Fitting a nanobody to an Hpt domain

A surface that mixes greasy and polar groups poses a chemical problem: a binder must cover the hydrocarbon without stranding the polar atoms that it takes out of water. The site here, on an Hpt domain-containing protein from Hyphomicrobiales, has such a mixture, spread over helices and a short loop. All structures and outcomes below are model predictions, and experiments might show something different.

Target: MSAVSQQHFVSHPEPVTSLVFDEDHFARQTFGDFGLQQEIIALFLAQVDDARKALAAPMTTTAWRFMTHTLKGSAGAVGALRLAELAAGWELAGSPKDADMRLAILQQFESETAAFAAAARLYRN

Starting nanobody: QVQLVETGGGLVQTGGSLRLSCKASGRTSGAQVVGWFRQAPGKERDFVAKISYSSGTTTYADSVKGRFTISRDNASNMVYLLMNNLKPEDTAVYYCAAPTLKLVPPVGGLLGQYWGQGTQVTVSS

Backbone model:
């Protein structure tokens, strides 16, 4: 929407600049309860791992929509805004058309997951 | 589907005491944390106290520490806020609230909060 930048003549869209982890949002939603925070992060990372495994092979349109919609909702809820934005874009674009596209998607997902896991390190265990 | 109902508000003199009750019905019986918040006229909603079911930890805002006690009764699904040595600045609508834990496919996740309707506490000078 507000996509104008000093690089507007670049042929591909500007990168998403959303927060890796909106920790203030997460704290507000969990009332700062560390036990609840740990449980939610564990559940979310398990869902992320399920999505990563699904991306390793071709997916039907139905499976793609299920996975991307689930990931978008979960990521948004926990404050993983970059992952939520990534999943939203995937939902709109549809399943990858070939193995090269799927590999690129998987590499991007693994990078963003690692960034989130690092940002949420205090809540892991 | 989930309801939190506050009771116990009223008019009380400075130095007096009140006990607020929060009854959870529906699926909040397993809530991991319940909090009390208050909103004075013309002010934003402020944190008062919370109790974590998993850790047993209680936390209080500095302004009420030593005067207010939060407790729970798991058998009745009740959370209480005992307010002693009340001051005019404690006048507010008091709300109980609980976060939810909803990371479930295919919806993904919604971290929401359930709020009661509020109960008025008025402390006369």
């Amino acid at each position: 929407m507000s996509a104008v930048s000093q690089q507007h003549f670049v042929s591909h869209p500007e990168p998403v600049t959303s927060l890796v982890f909106d920790e203030d949002h997460f704290a507000r939603q969990t009332f700062g309860d560390f036990g609840l925070q740990q449980e939610i992060i564990a559940l979310f990372l398990a869902q992320v791992d399920d999505a990563r495994k699904a991306l390793a092979a071709p997916m039907t349109t139905t499976a793609w929509r299920f996975m991307t919609h689930t990931l978008k909702g979960s990521a948004g809820a926990v404050g993983a805004l970059r992952l939520a934005e990534l999943a939203a874009g995937w939902e709109l674009a549809g399943s990858p058309k070939d193995a090269d596209m799927r590999l690129a998607i998987l590499q991007q997902f693994e990078s963003e997951t690692a960034a989130f896991a690092a940002a949420a390190r205090l809540y892991r265990n | 589907q989930v309801q939190l109902v506050e009771t116990g508000g009223g008019l009380v003199q400075t130095g007096g005491s009140l006990r607020l009750s929060c009854k959870a019905s529906g699926r909040t019986s397993g809530a991991q944390v319940v909090g009390w918040f208050r909103q004075a006229p013309g002010k934003e909603r402020d944190f008062v106290a919370k109790i974590s079911y998993s850790s047993g930890t209680t936390t209080y805002a500095d302004s009420v520490k030593g005067r207010f006690t939060i407790s729970r009764d798991n058998a009745s699904n009740m959370v209480y806020l005992l307010m002693n040595n009340l001051k005019p600045e404690d006048t507010a609508v008091y709300y109980c609230a609980a976060p939810t834990l909803k990371l479930v496919p295919p919806v993904g996740g919604l971290l929401g909060q359930y709020w009661g309707q509020g109960t008025q506490v008025t402390v006369s000078s």

Residues are numbered sequentially along each chain, without an antibody numbering scheme. Initially, the nanobody's CDR1, CDR2, framework and the ends of CDR3 gather around target F31 and its loop, while the middle of CDR3 lies across the helices. Every mutation is in the nanobody, and each design is compared with the working design, the best so far.

1. P99R, in CDR3, is predicted to be severely damaging. The proline packs against target T30, F31 and L36, whereas the arginine design has no reliable bound arrangement. A long, charged side chain probably suits this largely nonpolar spot poorly. The proline stays.

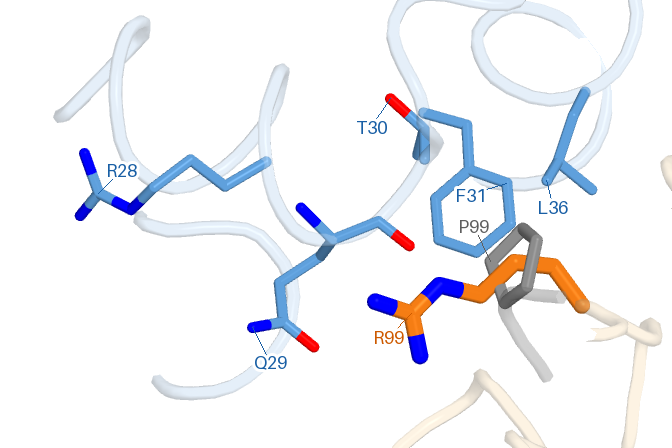
P99R beside target Q29, T30, F31 and L36, with the old side chain gray, the new one orange and target residues blue. The close-ups each come from a single predicted structure, whose polar contacts are dashed; the description keeps to bonds found in a majority of the models.

2. P99G with G109S ranks far lower and is dropped. The first mutation removes the ring that rests on target F31 and L36; the second adds a side chain at a CDR3 position whose backbone hydrogen-bonds to target S74. No dependable complex emerges, and either change could be responsible.

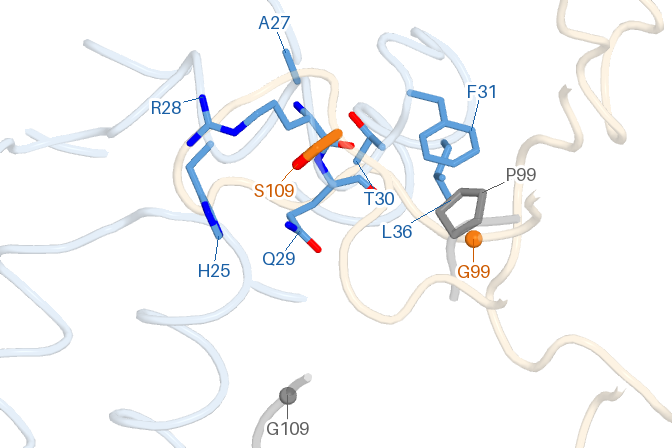
P99G and G109S laid onto the earlier pose, near target T30, F31 and L36.

3. G112A, in CDR3, is predicted to be tolerated, with no real gain. The glycine only grazes target Q29, and the alanine makes no lasting contact. Nanobody L110 gains packing on target S74 and Q113 a hydrogen bond to the target Q29 backbone, but L103 loses target L43, F44 and Q47. These shifts may offset each other, and the glycine is retained.

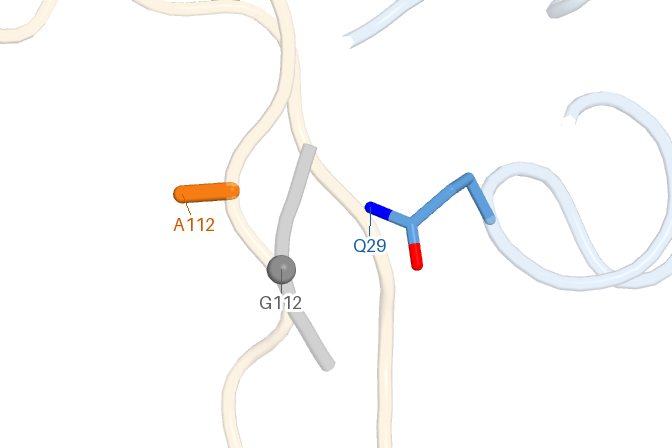
G112A near target Q29.

4. P99S with L103F scores far below the working design. Serine puts a small polar group where proline covers target F31 and L36. Phenylalanine adds bulk in CDR3 where leucine fits against target L43, F44 and S74. Either could explain why the model finds no convincing placement, and neither is kept.

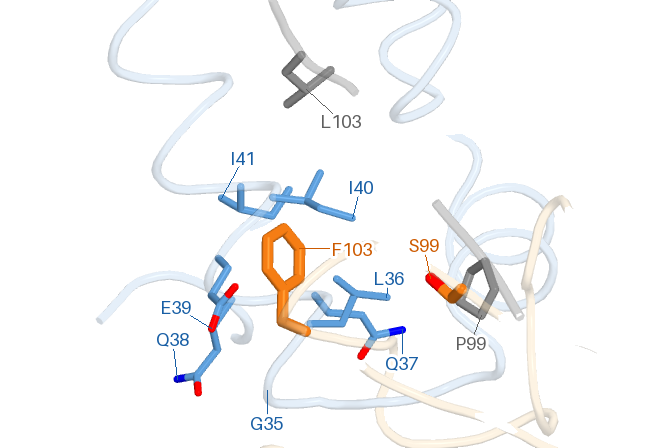
L103F and P99S laid onto the earlier pose, with target L36, E39 and I40 among the residues drawn.

5. With K50N, in CDR2, predicted affinity is lower. The lysine hydrogen-bonds to the backbone of target F31 and G32, and without it the binding geometry is uncertain. Asparagine can also donate hydrogen bonds, but it is uncharged and probably too short to reach this loop. The lysine remains.

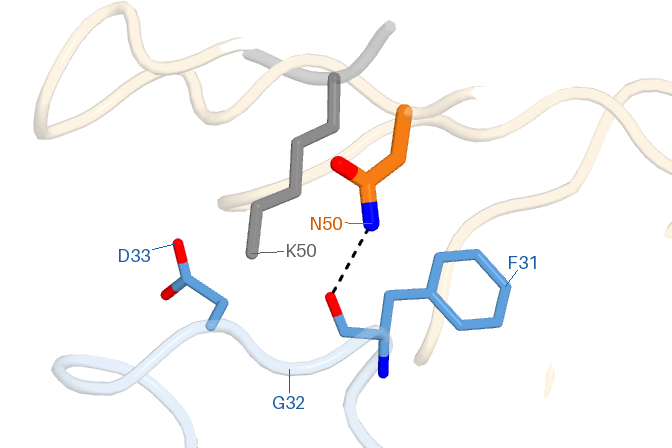
K50N beside target F31, G32 and D33.

6. A31I, in CDR1, ranks higher and enters the working design. Neither alanine nor isoleucine touches the target consistently, so the contacts do not explain the gain. An indirect effect on the shape of CDR1 is possible.

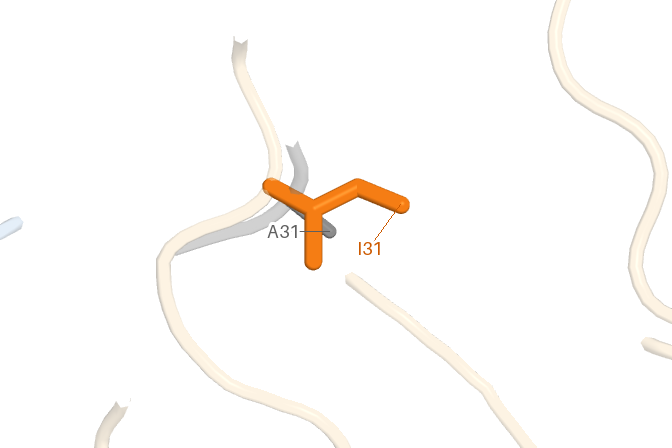
A31I, with no target residue close enough to be drawn.

7. G35T, at the end of CDR1, ranks much lower and is discarded. The glycine just brushes target F31, and the threonine design has no well-defined complex. A branched side chain may take up space that the target's aromatic ring needs.

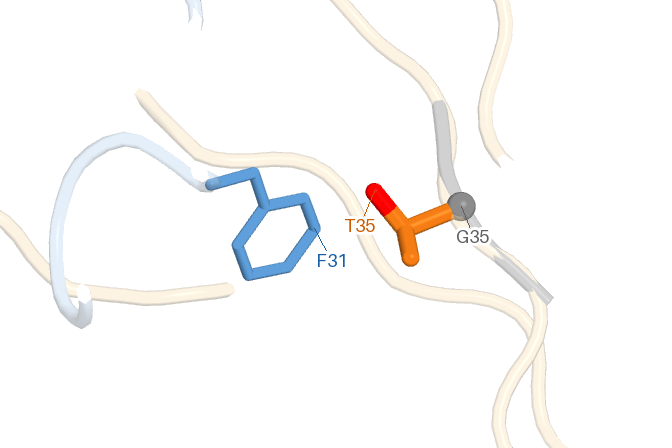
G35T laid onto the earlier pose, next to target F31.

8. P99V with G108F, both in CDR3, is predicted to be advantageous, and both are carried forward. Valine preserves the packing on target T30, F31 and L36 and adds Q29; unlike arginine, glycine or serine, it supplies a compact hydrocarbon side chain, as proline does. G108 by now only skims the target, whereas phenylalanine packs on target Q47 and T70. Elsewhere, nanobody W115 gains contact with target F31, while L111 loses target Q29 and A77. The benefit cannot be assigned to either mutation alone.

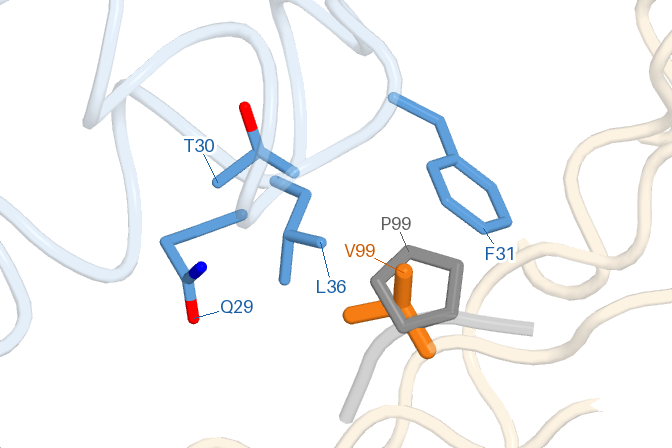
P99V against target Q29, T30, F31 and L36.

9. For V33S with Q113E, predicted affinity is far lower, and the pair is rejected. Nanobody V33, in CDR1, packs on target F31 and D33. Q113, in CDR3, also touches F31 and hydrogen-bonds to the target R28 backbone. Serine offers less nonpolar surface, and glutamate replaces an amide donor with a negative charge. Either might account for the lack of a credible complex.

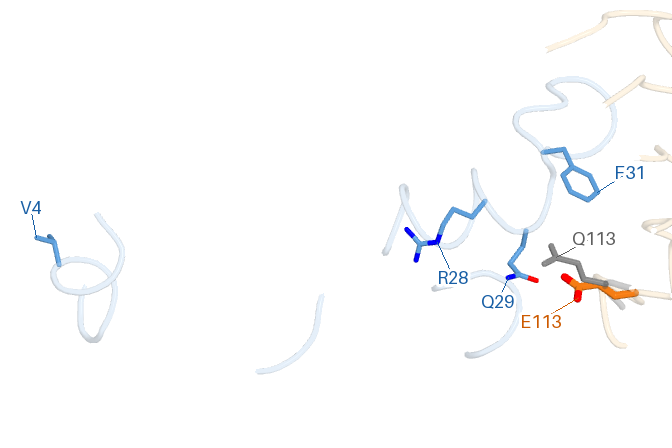
Q113E near target R28, Q29 and F31.

10. A97I, at the base of CDR3, scores far below the working design. The alanine's methyl group lies against target F31, while the isoleucine design cannot be placed with confidence. Both residues are nonpolar, so size and shape are the likely difficulty. Alanine is kept.

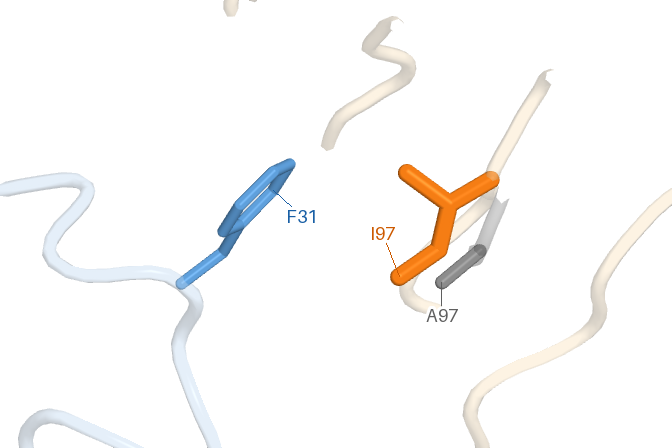
A97I next to target F31.

11. V107R, in CDR3, gives higher predicted affinity and is adopted. The valine packs on target Q47; arginine instead lies along target A46 and forms a salt bridge with target D50. Its hydrocarbon stem and charged tip each find a suitable partner, which plausibly explains the gain.

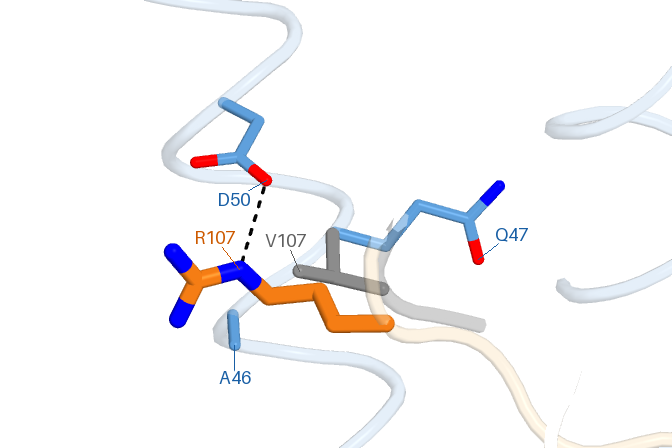
V107R beside target A46, Q47 and D50.

12. V33I with F108V scores above the working design and replaces it. Isoleucine keeps the contacts with target F31 and D33 and extends to target L36, which nanobody L101 releases. Valine touches target Q47 and T70 just as phenylalanine does, suggesting that a ring is unnecessary there. Nanobody K50 also gains a salt bridge with target D33. Each mutation's share of the improvement is unknown.

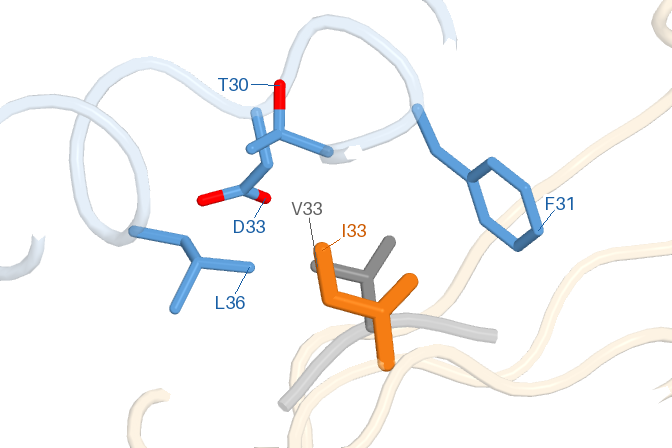
V33I among target T30, F31, D33 and L36.

13. G109V ranks higher and is carried forward. The glycine at this stage has only glancing contact with target L43 and S74. Valine packs on L43, and its backbone hydrogen-bonds to target Q47 and S74, while neighbouring nanobody V108 trades target Q47 for F66. Covering a leucine while satisfying nearby polar groups probably suits this mixed helical surface.

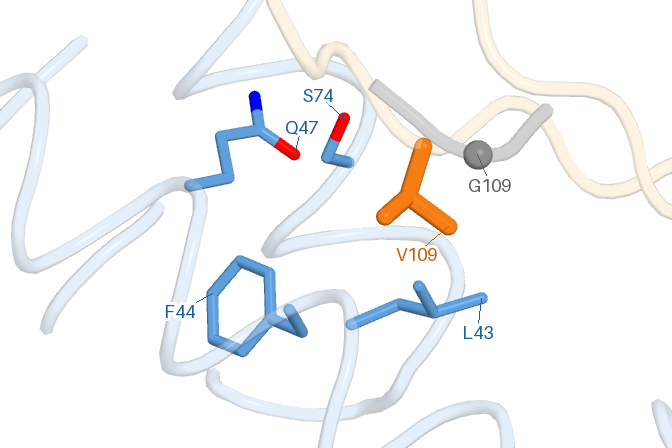
G109V beside target L43, F44, Q47 and S74.

14. A97I, now in a changed background, is predicted to be strongly damaging and is set aside. This time the complex is defined: isoleucine touches target F31 as alanine does, but nanobody V99 loses target L36. As in design 10, extra bulk seems to disturb the fit around F31.

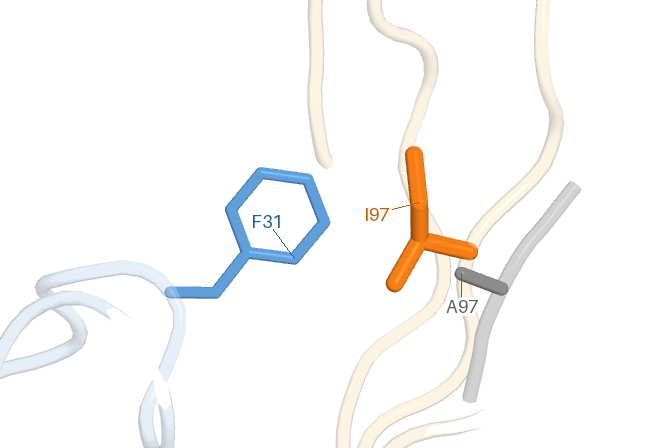
A97I against target F31.

15. V108P scores far below the working design, so valine stays. The valine packs on target F66 and T70, whereas proline merely grazes target Q47 and S74. Nanobody V109 loses its hydrogen bond to Q47, and V99 and L101 lose target L36 and E39, respectively. Proline's restricted backbone may reshape CDR3 well beyond the mutated position.

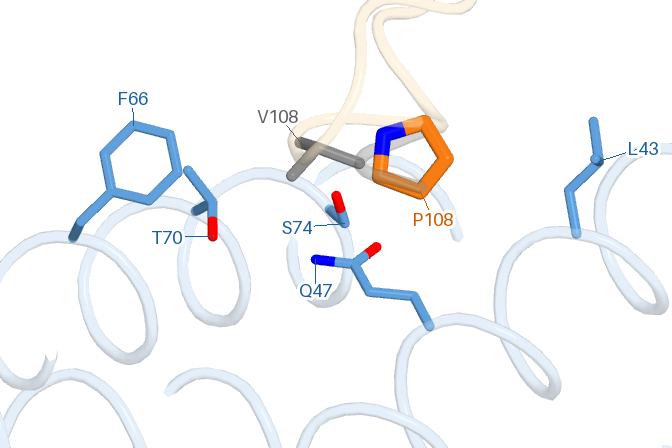
V108P near target Q47, F66, T70 and S74.

The best design overall is design 13, which carries A31I, V33I, P99V, V107R, G108V and G109V. It ranks far higher than the starting nanobody, and its interface is predicted with confidence.

Final nanobody: QVQLVETGGGLVQTGGSLRLSCKASGRTSGIQIVGWFRQAPGKERDFVAKISYSSGTTTYADSVKGRFTISRDNASNMVYLLMNNLKPEDTAVYYCAAVTLKLVPPRVVLLGQYWGQGTQVTVSS

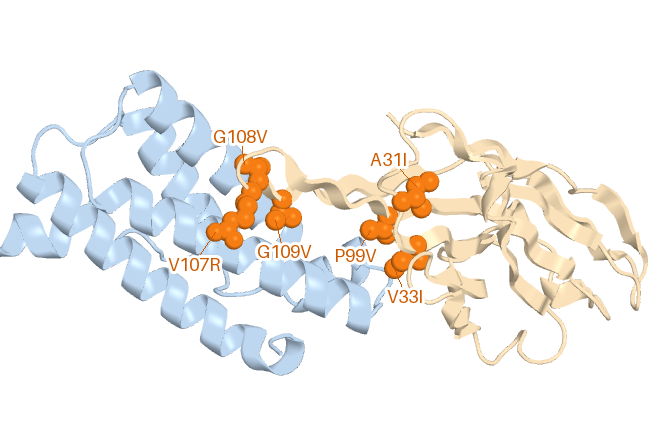
The final complex, with the target pale blue, the nanobody pale orange and side chains that differ from the start as orange spheres.

Around target F31 and L36, the predictions favor a close-fitting nonpolar pocket. The nanobody supplies isoleucine at 33, valine at 99 and framework F37, with small residues at 35 and 97. Its long K50 reaches the target F31 backbone and D33, while Q113 meets the target R28 backbone.

Along the helices, the predictions favor aliphatic side chains with well-placed polar partners. Nanobody L101, L103, V109 and L111 cover target I40 and L43, V108 rests on target F66 and T70, the V109 backbone bonds to target Q47 and S74, and R107 pairs with target D50. Isoleucine at nanobody 31 is also favored, for reasons that remain unclear.

The predictions argue against added bulk at nanobody 35 or 97, arginine at 99, asparagine at 50 and proline at 108. Serine at 33, glycine or serine at 99, phenylalanine at 103, serine at 109 and glutamate at 113 also deserve caution, although each appears only alongside another mutation.